# Pairing a minibinder with a bacterial SDR oxidoreductase

An exposed strand beside a helix poses two chemical problems at once: the strand's backbone needs hydrogen-bond partners, while the neighbouring surface mixes nonpolar and charged side chains. This is the site presented by our target, a bacterial SDR family oxidoreductase.

Target sequence: MKSLKNNLNMNSSIVNIASTRAFMSQRNSESYAASKGGLVALTHALSISLKGKSRVNCISPGWIDVSNNEISKSDKLQHPIERVGKPEDIAEMVMFLCSDKGSFIDGENIIIDGGMSKLMIYHGDNNWKYGMEE

Starting binder: SLEIFTIKVGDITVVIFLETFPSDDGKGEYSNVQVIVRSKDPGPDPKDARELFERIEEVFKLMNF

Predicted starting complex, target first:
């Protein structure tokens, strides 16, 4: 019983799905922002608690289109990569983080948003208008 | 609500926890997702990796981001 299958070192990896909403917000989204910000913080806390047992990382997606609805040109241009995200963009990073190629990544928050959160937008850019509902 | 998806391909097990909760305005839903991957080997062989990717992608298509 010196080498038990139950006691073998298994490769284990945990990926939490947070959001760019952990650090960017729309009005009236406090619970969502707190939840996603909490997931980012929880990730590095768990990575330390699970040292030697599992790596723990999170992915913060931007806009991921699951409906294949028509996306406006202005919305595409909000992203430096000039498209919105797809579920496969997230699945690819999950596979990478959980593989041996991601083995030196632990406790990280990886933003996958096509560059959207890095783009400064001024009123009127790409026909975006900030309007107040009366 | 909580849904649990289990995917087994070769020596690899993936468990996805999907927790859904209402948006702040009550008009939609948001998801918290955790993915746990366990395997005995450093990485899956190419066939297993592709099948895992496709199954994970299918679950992600069910989510509300």
């Amino acid at each position: 019983m010196k080498s038990l299958k139950n006691n073998l070192n298994m490769n284990s990896s945990i990926v939490n799905i947070a959001s760019t909403r952990a650090f960017m917000s729309q009005r009236n989204s406090e619970s969502y922002a707190a939840s996603k910000g909490g997931l980012v913080a929880l990730t590095h806390a768990l990575s330390i608690s699970l040292k030697g047992k599992s790596r723990v990382n999170c992915i913060s997606p931007g806009w991921i289109d699951v409906s294949n609805n028509e996306i406006s040109k202005s919305d595409k241009l909000q992203h430096p990569i000039e498209r919105v995200g797809k579920p496969e963009d997230i699945a690819e990073m999950v596979m990478f983080l959980c593989s041996d190629k991601g083995s030196f990544i632990d406790g990280e928050n990886i933003i996958i948003d096509g560059g959207m959160s890095k783009l400064m937008i001024y009123h009127g850019d790409n026909n975006w208008k900030y309007g107040m509902e009366e | 609500s909580l849904e649990i998806f289990t995917i087994k391909v070769g020596d690899i097990t993936v468990v996805i926890f999907l927790e859904t909760f209402p948006s702040d305005d009550g008009k939609g839903e948001y998801s918290n997702v955790q993915v746990i991957v366990r395997s005995k080997d450093p990485g899956p062989d190419p066939k297993d990796a592709r099948e895992l990717f496709e199954r994970i992608e299918e679950v992600f298509k069910l989510m509300n981001f």

The 65-residue binder lays its third strand along target residues 11 to 17 and its helix against target residues 87 to 95. All structures and outcomes here are computed, and none has been confirmed by experiment. Each variant is compared with the parent sequence, the best design up to that point, and every swap is in the binder.

## 1. F60K

F60, on the binder's helix, nestles against target I90, A91 and V94. With F60K applied, predicted binding weakens sharply. The lysine cannot be placed reliably, probably because this nonpolar patch offers nothing to compensate a buried charge. Phenylalanine stays.

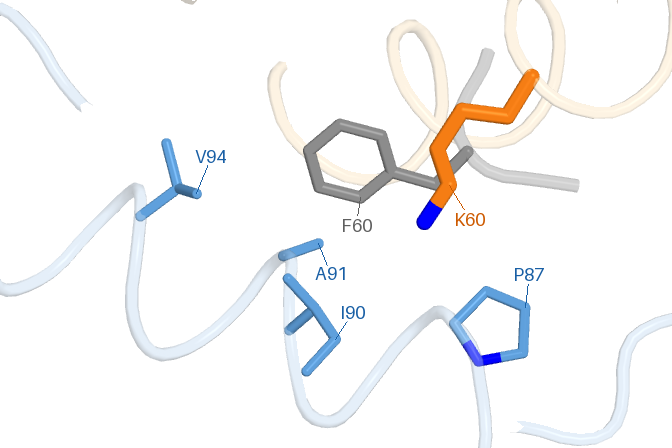
F60K laid onto the earlier pose, with the old side chain gray, the new one orange, and target P87, I90, A91 and V94 blue. Dashes in these pictures mark polar contacts in a single prediction; the text goes by what most predictions agree on, which may be fewer bonds.

## 2. K40W

K40, in the loop after the third strand, only grazes target M10 and N11. For K40W, the prediction is a large improvement, and it becomes the parent sequence. Tryptophan lies against target M95, C98 and S99, plausibly burying surface left open in this design, although binder S39 loses its backbone hydrogen bond to target N11.

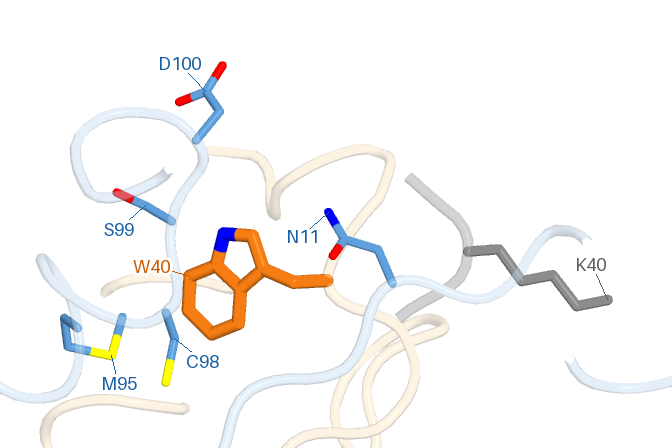
K40W, with the old binder laid onto the new pose, near target M95, C98 and S99.

## 3. Q34L

Q34, midway along the pairing strand, touches target I14 and hydrogen-bonds to N16. In the Q34L variant, the modelled hold is weaker. Leucine keeps the I14 contact but has no amide to offer N16, which likely explains the loss. Glutamine stays.

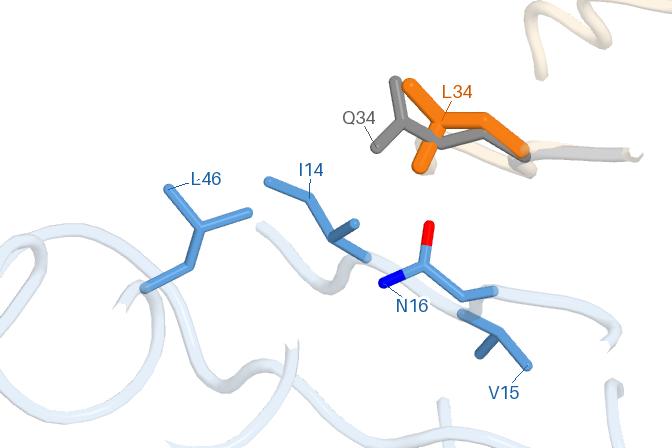
Q34L beside target I14, V15, N16 and L46.

## 4. V37Y

Further along the strand, V37 pairs with the backbone of target S13 and touches C98. Here V37Y raises predicted binding and is carried forward. Tyrosine keeps both interactions and also leans on S13. Binder S39 regains its bond to target N11, while binder W40 leaves the target helix for M10. Fuller strand pairing may account for the gain.

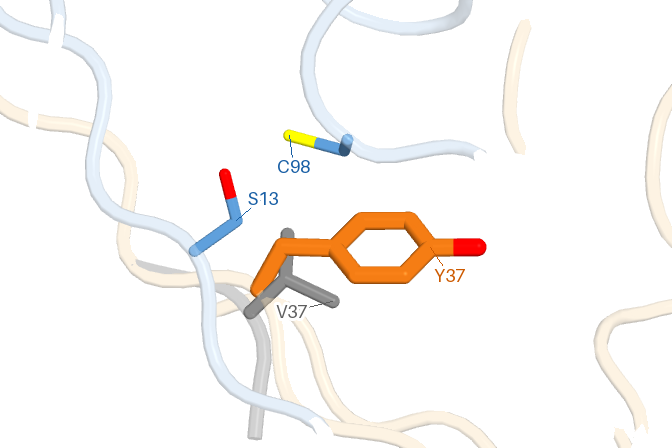
V37Y with target S13 and C98.

## 5. Y30I and E57M

Strand residue Y30 contacts target Y32 and S35, and helix residue E57 meets target P87 and the like-charged E88. With Y30I and E57M applied, binding is expected to weaken, so neither is kept. Methionine preserves its contacts without the charge, but isoleucine loses S35. That loss may outweigh any electrostatic relief, though the effects are not separated.

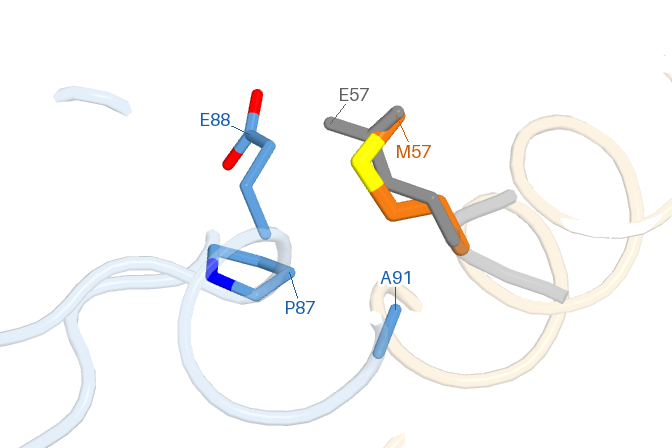
E57M near target P87, E88 and A91.

## 6. R38K and F53Y

R38, on the strand, rests against target M10 and S12, while F53, on the helix, covers target E88, A91, E92 and M95. For R38K with F53Y, predicted binding falls below the parent sequence. Lysine only brushes S12, whereas tyrosine keeps the ring's partners. Either the lost arginine contacts or the cost of accommodating a hydroxyl could be responsible.

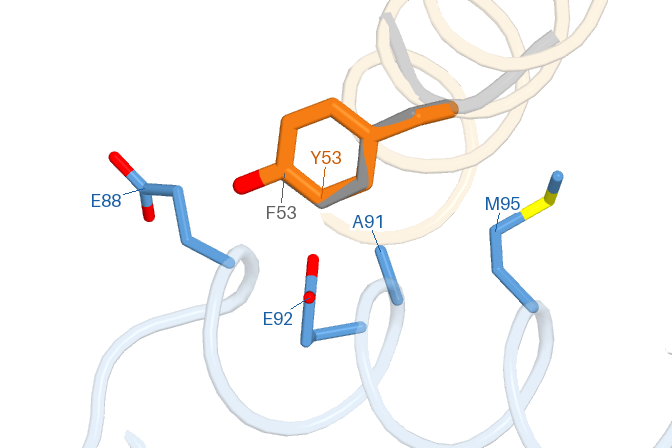
F53Y against target E88, A91, E92 and M95.

## 7. Y37Q and D41L

Y37 lies against target S13 and C98, and loop residue D41 skims target N9 and N11. In the Y37Q and D41L variant, the computed hold is far weaker. Glutamine keeps the backbone bond but no longer leans on S13, leucine finds no lasting partner, and binder S39 loses its bond to target N11. The strand's end seems to loosen, through either swap or both.

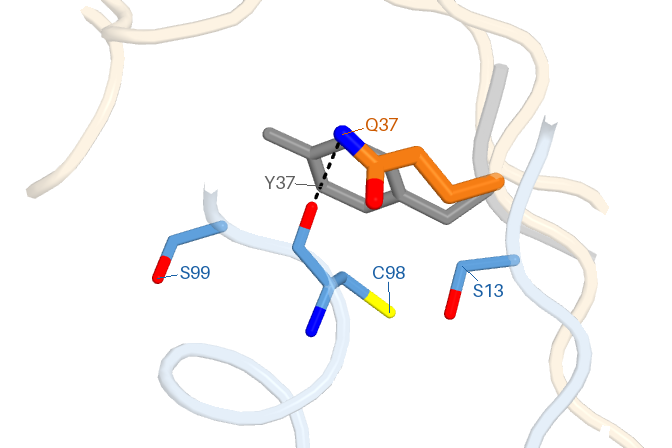
Y37Q near target S13, C98 and S99.

## 8. W40K

W40 now sits against target N7 and M10. Here W40K keeps predicted binding about steady, and the parent sequence stands. Lysine makes only glancing contact with target N9 and M10. Tryptophan's earlier advantage may have depended on the helix contacts it gave up when binder Y37 arrived.

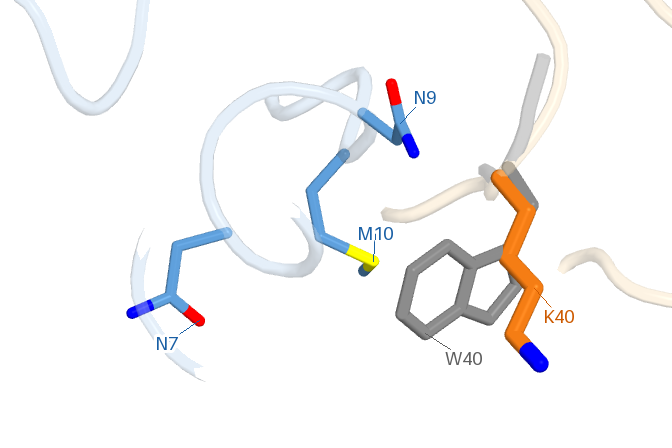
W40K beside target N7, N9 and M10.

## 9. D24N and S39R

Loop residue D24 hydrogen-bonds to the target backbone from S29 to Y32, and S39 pairs with target N11. With D24N and S39R applied, binding is expected to weaken greatly. Asparagine bonds to target E30 and S31 but loses the backbone network, while arginine gains a salt bridge to target D100. A carboxylate suits a cluster of backbone NH groups, making D24N the likelier cause, though it is not tested alone.

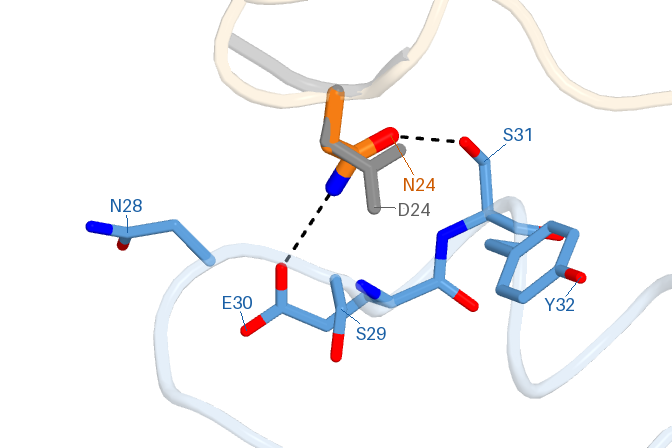
D24N at target residues N28 to Y32.

## 10. W40N and L52V

W40 touches target N7 and M10, and helix residue L52 touches target M95. For W40N with L52V, the prediction is essentially unchanged, and neither is adopted. Asparagine scarcely reaches target N11, while valine still meets M95, as binder Y37 now does too. Bulk appears dispensable at both swapped positions.

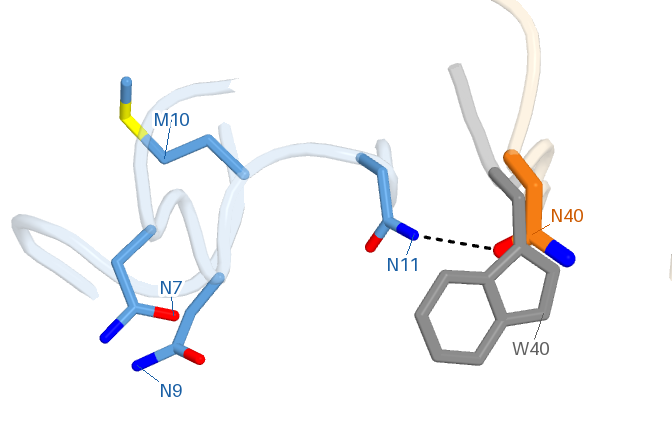
W40N near target N7, N9, M10 and N11.

## 11. F53L and K61R

On the binder's helix, F53 covers target E88, A91, E92 and M95, and K61 touches target P87. In the F53L and K61R variant, the modelled hold is about the same, so the parent sequence stands. Leucine gives up only E88, and arginine keeps P87. An aliphatic side chain can apparently do much of the ring's work.

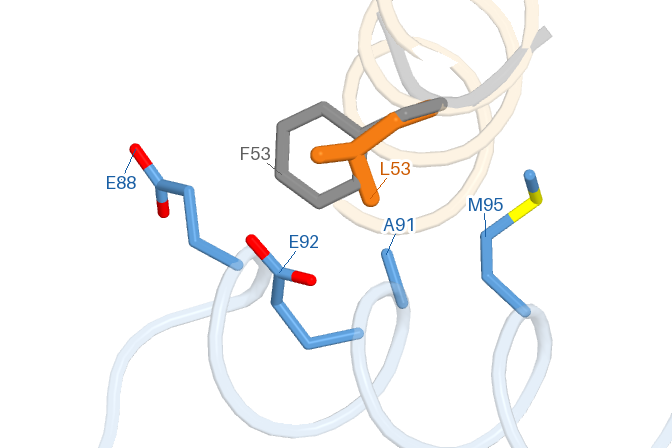
F53L against target E88, A91, E92 and M95.

## 12. G43V and L52V

Loop residue G43 has no consistent target partner, and L52 touches target M95. Here G43V with L52V raises predicted binding, and both are carried forward. V43 reaches target D100, V52 keeps M95, and binder F60 gains target I17. The new loop contact is a plausible cause, since L52V brought no gain alongside W40N, but neither swap is isolated.

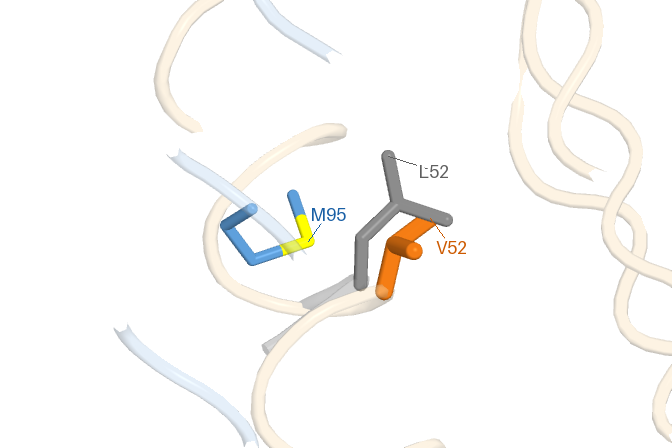
L52V beside target M95.

## 13. R38S and I56Y

R38 contacts target M10 and hydrogen-bonds to S12, while helix residue I56 lightly touches target A91, V94 and M95. With R38S and I56Y applied, predicted binding drops steeply. Serine retains only a contact with S12. Tyrosine engages the target helix more fully, but binder V52, F53 and E57 each lose contact with part of it. The ring may wedge the helices apart, compounding the loss of arginine.

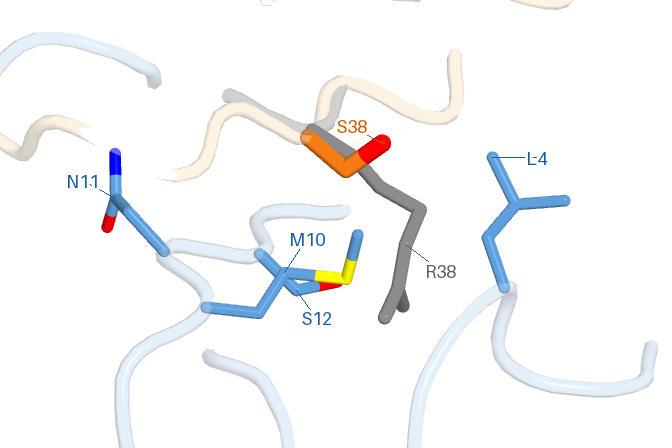
R38S near target L4, M10, N11 and S12.

## 14. W40K

In the current parent sequence, W40 rests against target K5, N6 and M10. For W40K, computed binding is about level, and tryptophan is retained. Lysine has no persistent target contact, which suggests that these peripheral interactions contribute little.

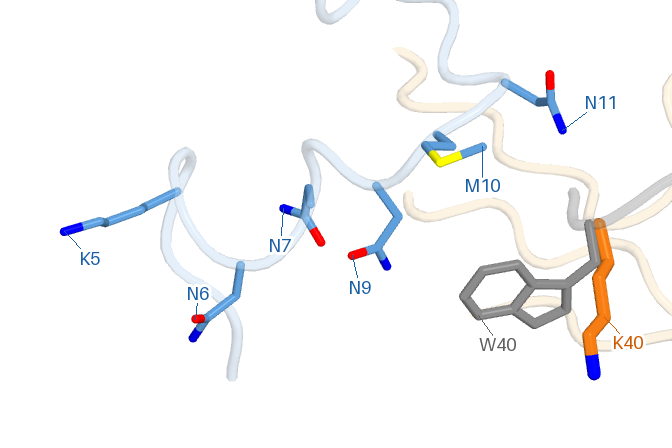
W40K near target K5, N6 and M10.

## 15. E57T

E57 lies against target P87 and close to the negative charge of E88. In the E57T variant, the predicted hold is essentially unchanged, and the swap is not kept. Threonine touches the same residues without a charge, so the repulsion is probably minor.

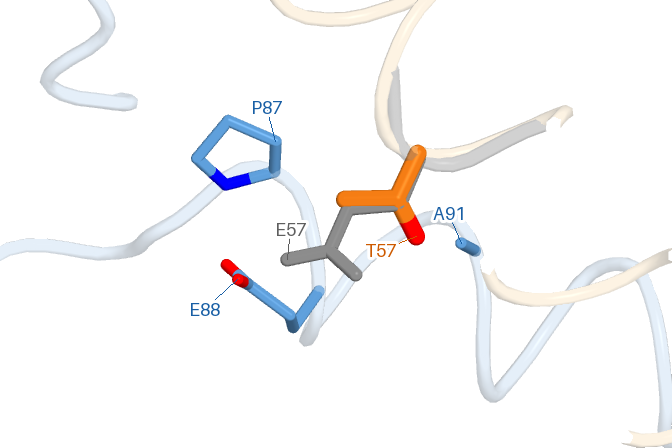
E57T beside target P87, E88 and A91.

## 16. W40S

The large ring of W40 still meets target K5, N6 and M10. Here W40S keeps modelled binding steady, leaving the parent sequence in place. Serine only brushes N6 and M10, consistent with a position that no longer depends on size.

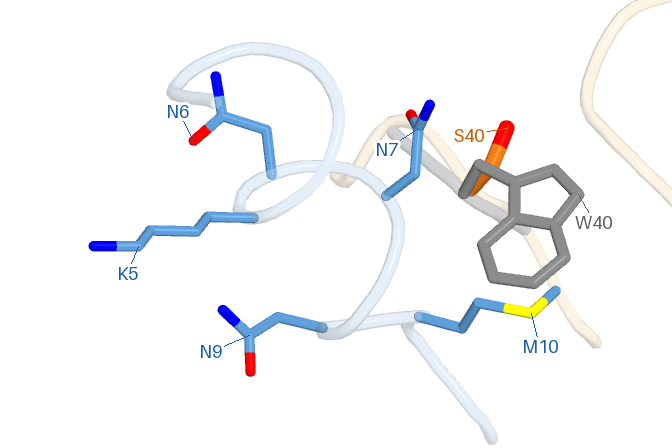
W40S near target K5, N6 and M10.

## 17. Y37R

Y37 pairs with target S13 and now covers target M95 and C98. With Y37R applied, binding is expected to weaken severely. Arginine hydrogen-bonds to the backbone of target N11 and C98, but leaves M95 and approaches target R55. Binder R38 loses packing and binder S39 loses its backbone bond. Charge repulsion and a disturbed strand probably outweigh the new bonds.

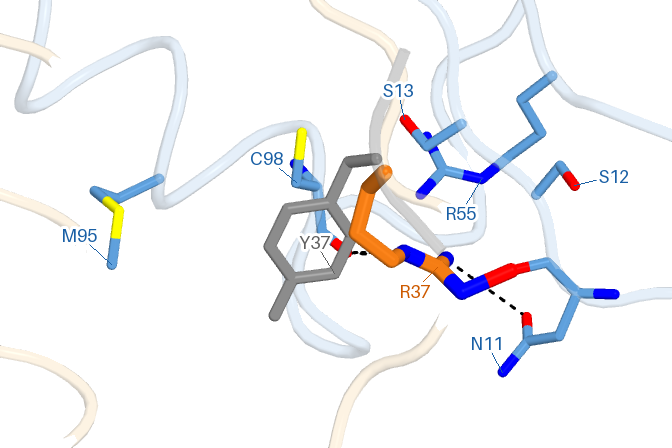
Y37R among target N11, S13, R55, M95 and C98.

## 18. W40H and V43N

In the binder's loop, W40 contacts target K5, N6 and M10, and V43 contacts target D100. For W40H with V43N, the prediction roughly matches the parent sequence, which stands. Histidine keeps M10, asparagine hydrogen-bonds to D100, and binder P42 settles against target N11 and D100. Polar contact seems able to replace nonpolar contact here.

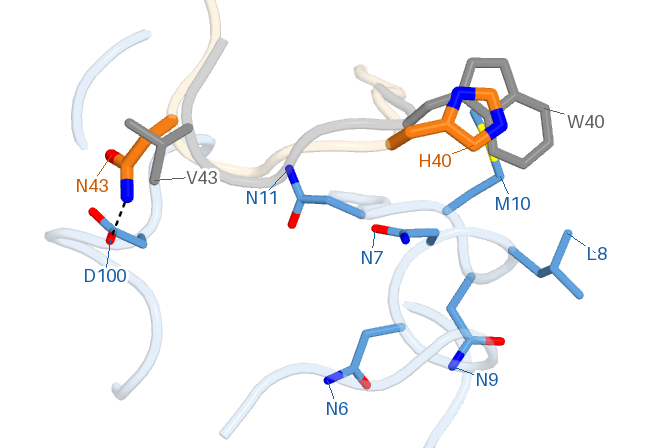
W40H and V43N near target N6, M10, N11 and D100.

## The resulting design

The best design carries V37Y, K40W, G43V and L52V. Its interface is confidently modelled, and its predicted binding is far better than that of the start.

Final sequence: SLEIFTIKVGDITVVIFLETFPSDDGKGEYSNVQVIYRSWDPVPDPKDAREVFERIEEVFKLMNF

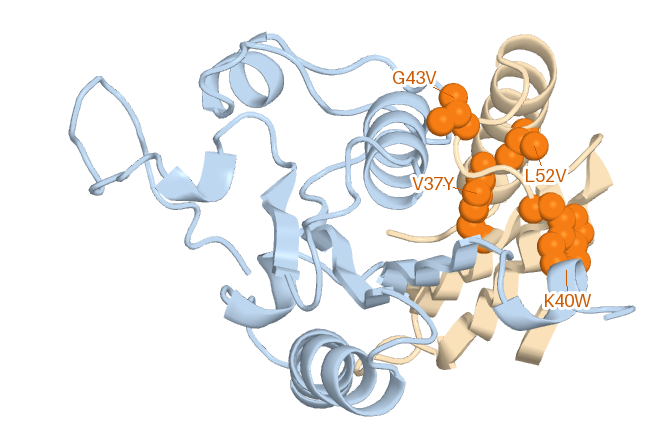
The final complex, with the target pale blue, the binder pale orange, and side chains that differ from the start as orange spheres.

## What this target wants

The predictions favor a binder strand paired through V33, V35, Y37 and S39 with the target backbone from I17 to N11. Along it, they prefer a hydrogen-bonding glutamine at 34 and tyrosine at 37. Aspartate at 24, tyrosine at 30 and arginine at 38 also look worth keeping, though that evidence comes from paired swaps.

On the binder's helix, they favor phenylalanine at 60 for the nonpolar patch around target A91, supported by hydrophobic residues at 52 and 53. A side chain at 43 that reaches target D100 may help. Position 57 accepts threonine, and position 40 tolerates varied side chains once Y37 is present. The changes to avoid are positive charge at 37 or 60, loss of the hydrogen bond at 34 and, less certainly, a bulky ring at 56.